The target is a NUDIX hydrolase from Oscillospiraceae.

Target sequence: MLEKFVENEYVKLSSKYNKSARVKSIVLNFNSEKYFYDFKKTLETNRRGEVGFLLKRKNGKYVVIRSKKYPKTAFRIPTGGIDFDESAIDALYREVKEELGIKFEIDNFHGLLEYTIYYKDEVIKFYSYFFVINEISGQLIKDATQDEITDYKEIDYDELITLSKTLSEIEGGWRDWALFRLELIKFFIEE

Starting binder sequence: MKKTAAEIEAETLAYLKKHLPDVDFSKYSVKKMPSGNNAGLYTEDGESIIFFPDAPELLAKPPEKQARVLARVQEAIDFVEAEEAA

Structure prediction before any mutation:
């Protein structure tokens, strides 16, 4: 069951940007104690959720990014946290400027991911508001105000499917993260 | 000096009553989150309304940030009360 504030925000976003927007409920089982508790602490102190934003460039291709701390093959849809004093829309505009450095317009609100994340007997809830956005102006990454993203790729729909497979196959210490980040791609490709 | 969860809950409820005086908070409860600097507002039936920074955390912020958080809390309450009226 959605938190009432989240439900209200979803209704407003779907009404304005996409009446066919969906809510997808996702269950994840983390295996890393450290990753689970770092994630939990972030939610309880630093952010109430996230926005995900799939950028479509003028050439019709989609942008996926890689950050400094993650495996070189682990490209993903960009995301950013929503502060407690922000709307999801406020966070979207701030995060796209910070992470990508561009002006954009909202193509649509694709929907809401509702995560239920387990580690043994412990559980947390996490919400991701997912947007598809169109590039208007600016120099992608180069004009960004944050220095977190090291690489990006322009990929088509079939390459998104390939990327979902790549993330699903990551093993070891990054597996929890990869399966988590995979879910935005699956949501877009109608998995 | 470290405050207890109960002290933070009472302080947070008092803060909400002061800044949202038109809301009847007898219908709701405030719970301190186990970690971090957040509280949750809940209906009588235990449904989660909103998570937000607790009163000690809010009072440390500039007034304009406090006002924006209070606006989010009010929006969530308005939504719940509109559902109850329907």
């Amino acid at each position: 069951m959605l938190e009432k504030f989240v439900e209200n925000e979803y209704v407003k976003l779907s009404s304005k940007y996409n009446k066919s927007a969906r809510v997808k409920s996702i269950v994840l089982n983390f295996n890393s104690e450290k990753y689970f508790y770092d994630f939990k602490k972030t939610l309880e102190t630093n952010r109430r959720g996230e926005v995900g934003f799939l950028l479509k460039r003028k050439n019709g291709k989609y942008v996926v990014i890689r950050s400094k701390k993650y495996p070189k093959t682990a490209f993903r849809i960009p995301t950013g946290g929503i502060d407690f004093d922000e709307s999801a829309i406020d966070a979207l505009y701030r995060e796209v400027k910070e992470e990508l450095g561009i002006k954009f317009e909202i193509d649509n609100f694709h929907g809401l991911l509702e995560y239920t994340i387990y580690y043994k007997d412990e559980v947390i809830k996490f919400y991701s508001y997912f947007f598809v956005i169109n590039e208007i102006s600016g120099q992608l990454i180069k004009d960004a105000t944050q220095d977190e993203i090291t690489d990006y790729k322009e990929i088509d729909y079939d390459e998104l499917i390939t990327l979902s497979k790549t993330l699903s196959e990551i093993e070891g210490g990054w597996r929890d993260w990869a399966l988590f980040r995979l879910e935005l791609i699956k949501f877009f490709i109608e998995e | 000096m470290k405050k207890t969860a109960a002290e933070i809950e009472a302080e947070t409820l008092a803060y909400l009553k002061k800044h949202l005086p038109d809301v009847d908070f007898s219908k709701y409860s405030v719970k301190k989150m186990p970690s971090g600097n957040n509280a949750g507002l809940y209906t009588e039936d235990g449904e989660s309304i909103i998570f937000f920074p607790d009163a000690p955390e809010l009072l440390a912020k500039p007034p304009e940030k406090q006002a924006r958080v209070l606006a989010r809390v009010q929006e969530a309450i308005d939504f719940v009360e509109a559902e109850e009226a329907a």

All structures here are computed, and each reported effect rests on a model's prediction for the interface rather than on a measurement.

## Variant 1: N37T/F52L

Binder loop residue N37 only grazes target E44 and T45, and F52, on strand 3, only grazes target F84. In complex with the target, the N37T/F52L variant is predicted to have much higher affinity, and it becomes the running best.

T37 makes a backbone-to-backbone hydrogen bond with target E44, while L52 stays marginal. Binder N38 gains a hydrogen bond to the backbone of target L43. Binder R72 gains a salt bridge to target D90, though binder E75 loses its bridge to target K12. A better-seated loop may explain the gain, but neither swap is tested alone.

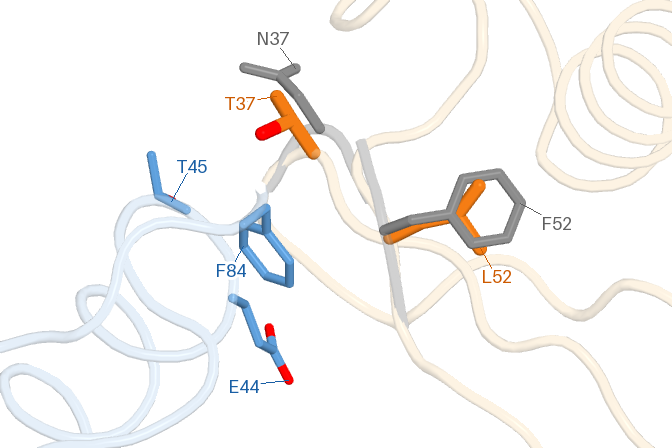
N37T/F52L near target E44, T45 and F84, with old side chains gray, new ones orange and target residues blue. Only one of the repeated predictions is pictured each time, with dashes for its possible hydrogen bonds; the text follows the consensus of the predictions, so the two can differ.

## Variant 2: I50L/F79A

Binder I50, on strand 3, packs against target F5, and F79, on helix 3, lies against target K4, E7 and N8. Should I50L/F79A be adopted, the model expects the target to be held far more weakly.

No reliable bound arrangement emerges, so there are no new contacts to read. Removing a ring and reshaping a hydrophobic contact could both matter. The pair is dropped.

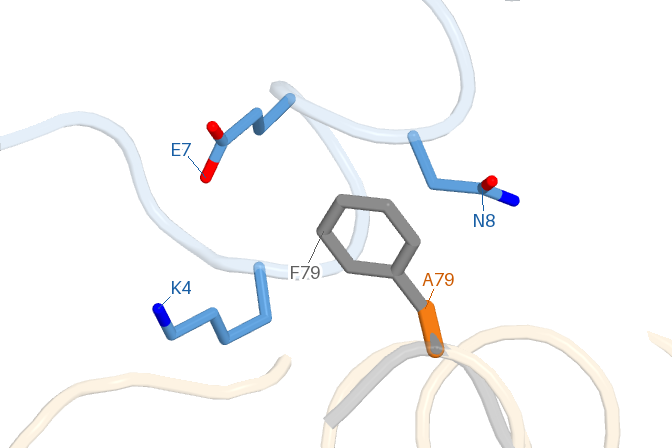
F79A with target K4, E7 and N8.

## Variant 3: F79L

The binder is altered by F79L alone, replacing the ring that covers target K4, E7 and N8. Its predicted grip is greatly loosened, and F79 stays.

L79 reaches only target N8. Binder E75 picks up target N8 and K12, while binder R72 loses target D90. Hydrophobicity alone seems insufficient: a broad, flat ring probably spans this stretch of target helix better than leucine can.

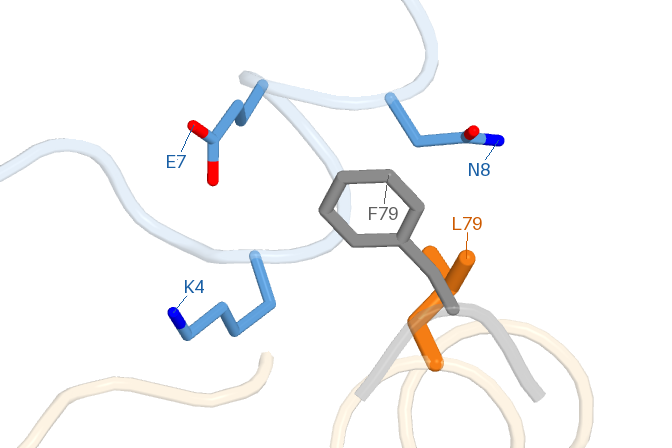
F79L with target K4, E7 and N8.

## Variant 4: A76H

Binder A76, on helix 3, packs against target F5. Modelled engagement of the target by the A76H variant persists about unchanged, so the running best stands.

H76 keeps target F5 and adds packing and a hydrogen bond with target N8. Binder S48 gains a backbone bond with target F5, but binder I49 and I50 lose their contacts with it. The new interactions may simply offset the disturbance to strand 3.

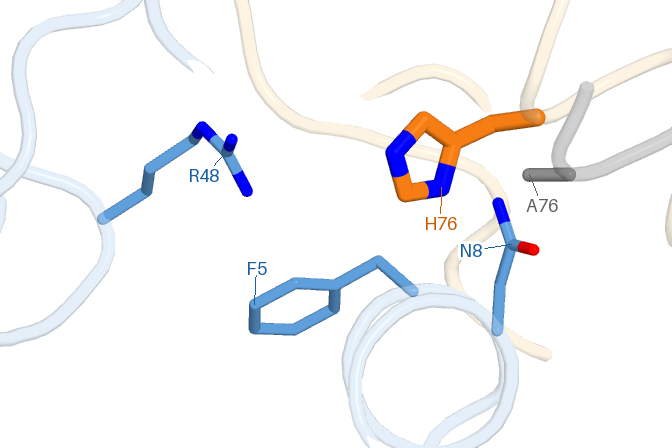
A76H with target F5, N8 and R48.

## Variant 5: T37W

Binder T37 pairs its backbone with that of target E44. For the T37W variant, we'd expect binding to be much weaker than the running best's, and it is set aside.

W37 packs on target T45, but the backbone pairing disappears, as does binder N38's hydrogen bond to the backbone of target E44. The bulky indole probably keeps the loop from lying close enough for these bonds.

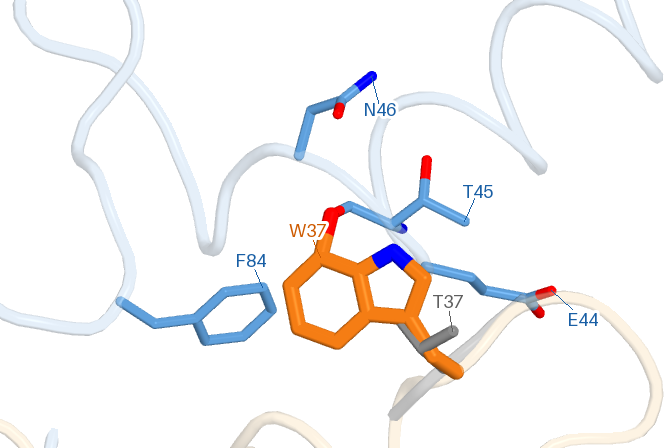
T37W with target E44, T45, N46 and F84.

## Variant 6: R68N

Binder R68, on helix 3, packs against target D85 and forms a salt bridge with it. Note on R68N: predicted binding stays roughly put, and R68 is retained.

N68 still packs on target D85 without the charge pairing, and binder R72's bridge to target D90 also goes. These salt bridges appear dispensable, perhaps because water competes well for the charged groups.

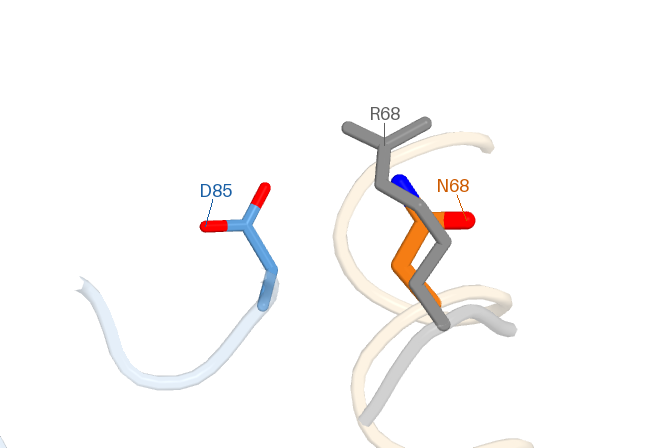
R68N with target D85.

## Variant 7: A76Y

Tyrosine replaces binder A76, the small side chain against target F5. The A76Y variant is computed to be a strongly affinity-reducing change and is not kept.

Y76 packs on target F5 and N8 and hydrogen-bonds to target E9 and R48. As with histidine, binder I49 and I50 lose target F5, but now binder T37 also loses its backbone bond to target E44. The longer ring may shift the binder more than the new bonds can repay.

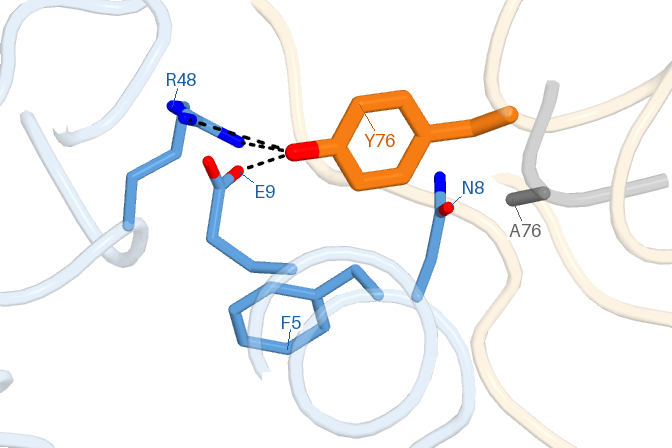
A76Y with target F5, N8, E9 and R48.

## Variant 8: R68H

This swap puts histidine in place of binder R68, the salt-bridge partner of target D85. Should R68H be adopted, the target is predicted to be held far more weakly, so arginine stays.

H68 leaves target D85 and hydrogen-bonds to target D90. New packing appears elsewhere, but binder T37 and N38 lose contacts with target L43 and E44. Since asparagine is tolerated, lost charge is an unlikely explanation, and an altered fit that unseats the loop is more plausible.

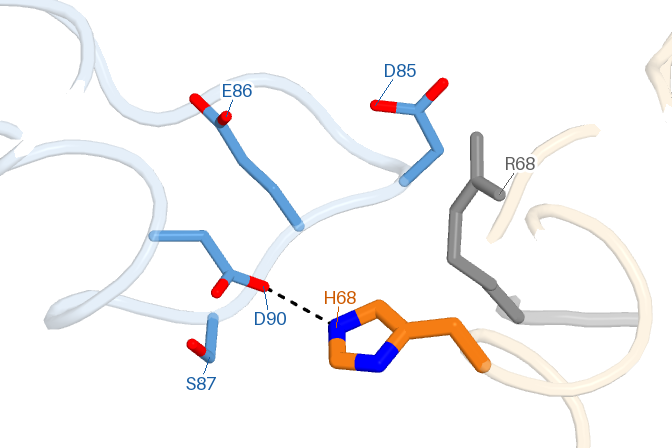
R68H with target D85, E86, S87 and D90.

## Variant 9: E83D

Binder E83, late in helix 3, forms a salt bridge with target K4 while sitting near the like charge of target E7. The binder is altered by E83D, and its modelled grip is thereby loosened. E83 is kept.

D83 hardly reaches target K4. Aspartate carries the same charge but is a methylene shorter, which suggests that reach matters here.

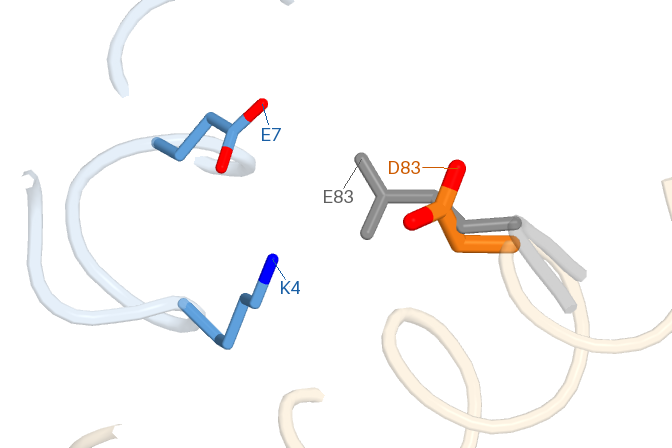
E83D with target K4 and E7.

## Variant 10: F79Y

Binder F79 rests its ring on target K4, E7 and N8. Predicted engagement of the target by the F79Y variant intensifies, making it the running best.

Y79 preserves that packing and adds a hydrogen bond to target E7, and binder E75 regains its salt bridge with target K12. Tyrosine likely suits this polar helix face because it keeps the flat ring and offers a hydroxyl at its edge.

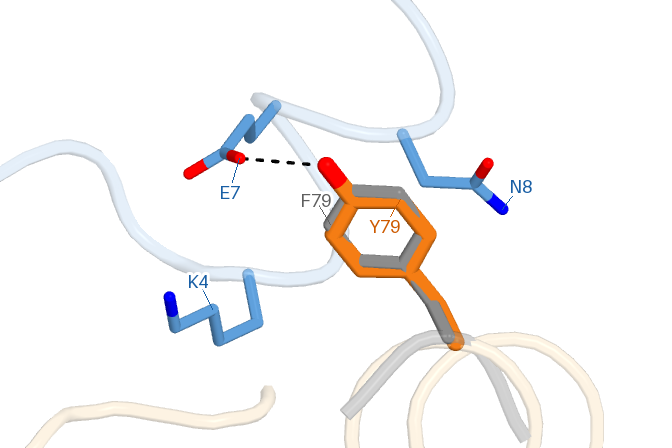
F79Y with target K4, E7 and N8.

## Variant 11: R72Q/E75K

On helix 3, binder R72 packs on target F5, E86 and S87, hydrogen-bonds to the E86 backbone and bridges to target D90. Binder E75 pairs with target K12. For the R72Q/E75K variant, we'd expect binding far weaker than the running best's, and it is dropped.

The model cannot place this variant with confidence. K75 could repel target K12, and Q72 could supply too little packing, but their contributions cannot be separated.

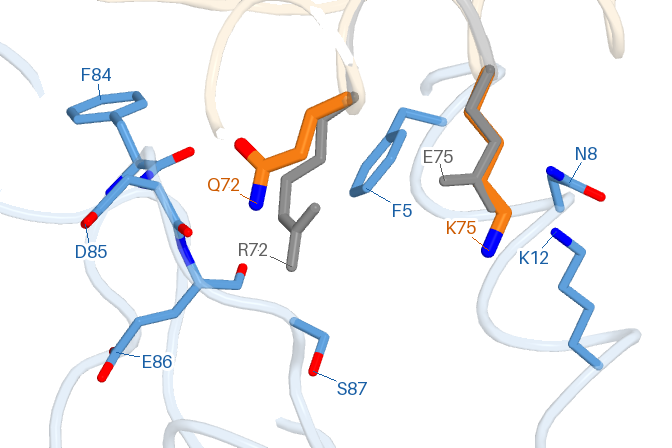
R72Q/E75K laid onto the earlier design's pose, with target F5, N8, K12 and F84 to S87.

## Variant 12: I49P/L52N

On strand 3, binder I49 shares a backbone hydrogen bond with target F5, and L52 brushes target F84. Note on I49P/L52N: computed binding goes down, and neither swap is carried forward.

P49 packs on target E3 and makes a backbone bond with target K4, while binder I50 takes over the pairing with target F5. N52 skims target E3 and F84, and binder M33 and S35 lose target E44. Proline lacks a backbone NH and may force the strand to pair differently, though L52N could also contribute.

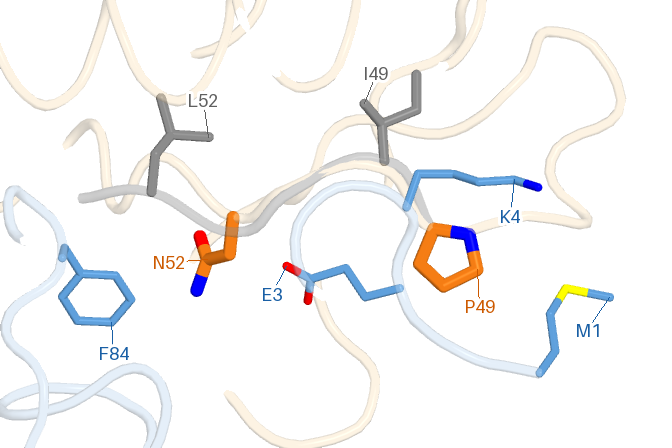
I49P/L52N with target M1, E3, K4 and F84.

## Variant 13: I49V

Valine replaces binder I49, whose backbone bonds to target F5. The I49V variant is predicted to be essentially affinity-neutral, and I49 remains.

V49 pairs with the backbones of target K4 and F5. Binder S35 gains a hydrogen bond to target K40, while it and binder M33 give up some contact with target E44. Position 49 seems to work mainly through its backbone, which either β-branched residue can present.

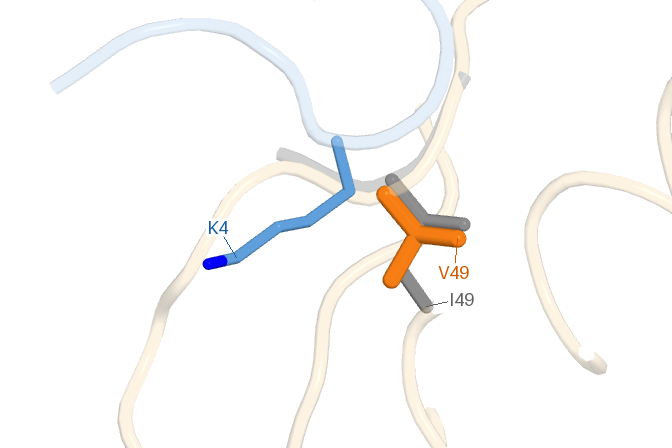
I49V with target K4.

## Variant 14: R72F

Binder R72 lies against target F5, E86 and S87, with polar links to the E86 backbone and target D90. Should R72F be adopted, the target is expected to be held more tightly. This variant becomes the running best.

F72 gives up the polar links but packs on target F5, D85, E86 and S87. Binder K65 now bridges to target D85, and binder R68 hydrogen-bonds to that residue's backbone. Despite the nearby acids, the site seems to reward a ring that fills the space between target F5 and the loop more than a positive charge.

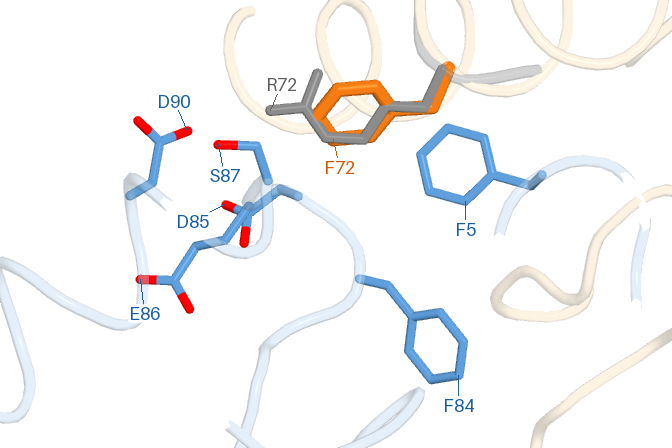
R72F with target F5, F84 to S87 and D90.

## Variant 15: E75H

Binder E75 hydrogen-bonds to target N8 and forms a salt bridge with target K12. The binder is altered by E75H, and its grip is predicted to loosen, so glutamate stays.

H75 makes only glancing contact with target N8, and binder R68 loses its bond to the backbone of target D85. A largely neutral imidazole probably cannot replace a carboxylate that serves both an amide and a lysine.

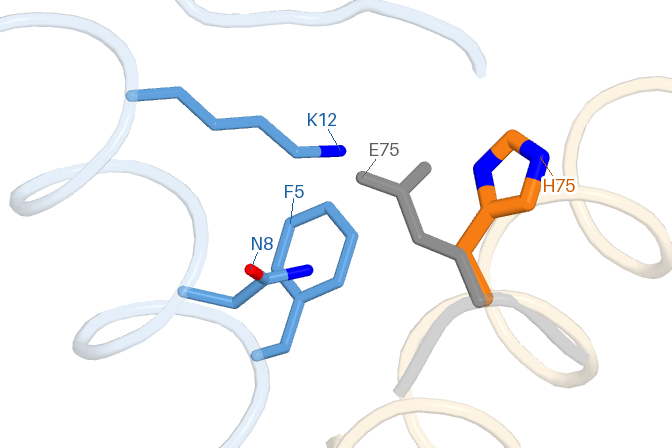
E75H with target F5, N8 and K12.

## Variant 16: P56K/Y79A

Binder P56, on helix 2, has no lasting contact with the target. Binder Y79 covers target K4, E7 and N8 and hydrogen-bonds to E7. Modelled engagement by the P56K/Y79A variant wanes, and it is not kept.

K56 also stays clear of the target. A79 touches only target K4, and binder E47 loses its salt bridge to that lysine. The missing ring is the likelier cause, although an indirect effect of P56K is possible.

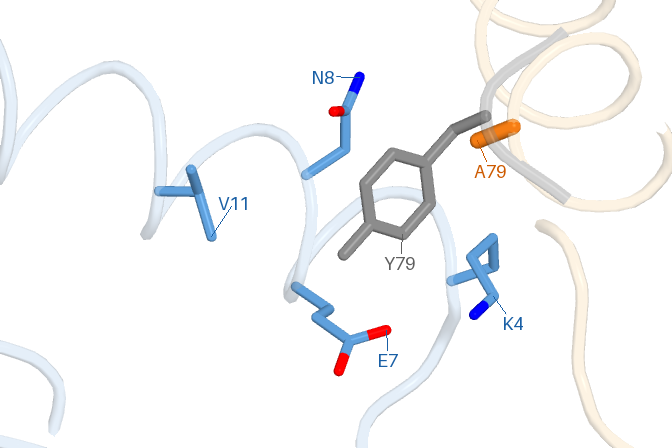
Y79A with target K4, E7, N8 and V11.

## Variant 17: E47S

Binder E47, in a loop, forms a salt bridge with target K4. For the E47S variant, we'd expect binding on par with the running best's, which stays in place.

S47 makes no consistent target contact, and binder S48 stops packing on target E3. The bridge seems to add little, perhaps because binder E83 also pairs with target K4.

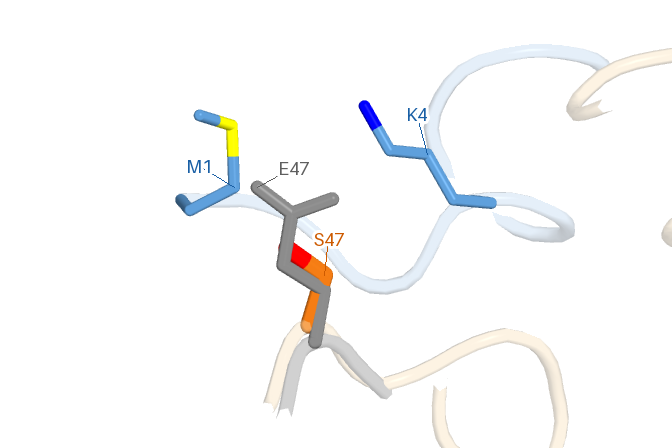
E47S with target M1 and K4.

## Variant 18: Y79N

Asparagine replaces binder Y79, which packs on target K4, E7 and N8 and hydrogen-bonds to E7. Note on Y79N: predicted binding goes down sharply, and tyrosine is retained.

N79 contacts only target N8, and binder F51 loses its packing on target E3. Like leucine, asparagine appears unable to span the patch, so polarity seems no substitute for the ring.

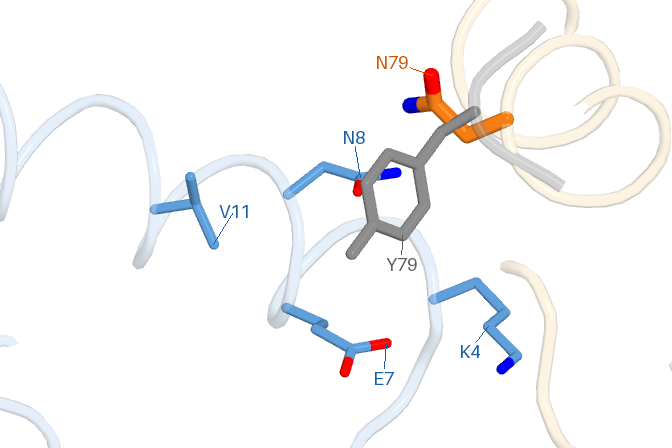
Y79N with target K4, E7, N8 and V11.

## The overall best

Variant 14 is the overall best. It carries N37T/F52L/R72F/F79Y and is predicted to bind far better than the starting design, with a confidently modelled interface.

Its sequence: MKKTAAEIEAETLAYLKKHLPDVDFSKYSVKKMPSGTNAGLYTEDGESIIFLPDAPELLAKPPEKQARVLAFVQEAIDYVEAEEAA

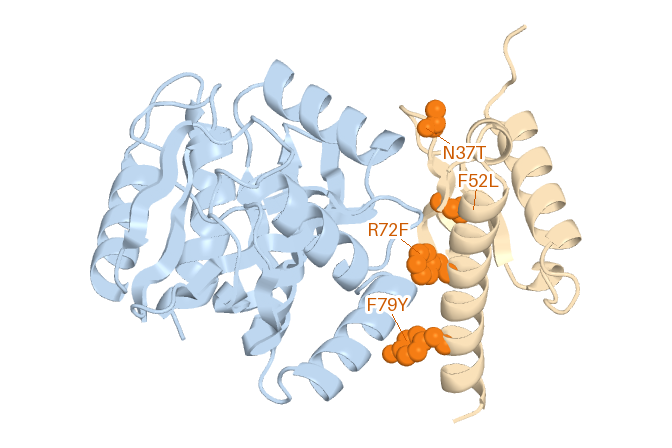
The whole final complex, with the target pale blue, the binder pale orange and side chains that differ from the start shown as orange spheres.

## What the predictions favor

On binder helix 3, the predictions favor aromatic rings at two sites: phenylalanine at 72, between target F5 and the D85–S87 loop, and tyrosine at 79, across target K4, E7 and N8. They also favor glutamate at binder 75, facing target N8 and K12, and at 83, where it reaches target K4. Alanine suffices at binder 76, and histidine is tolerated.

Backbone pairing appears to anchor the rest. Binder S48 and I49 run along target K4 and F5, with isoleucine or valine suitable at 49 and binder I50 packing on target F5. Binder T37 and N38 hold the backbone around target L43 and E44, with threonine at 37 arriving together with leucine at 52. The charges at binder 47 and 68 each look optional.

The predictions disfavor non-aromatic residues at binder 79, tryptophan at 37, tyrosine at 76, histidine at 68 or 75, and aspartate at 83. Proline at 49, leucine at 50, glutamine at 72 and lysine at 75 are suspect, though each appears only alongside another swap. Added side-chain contacts tend not to pay when they come with lost backbone bonds around target E44.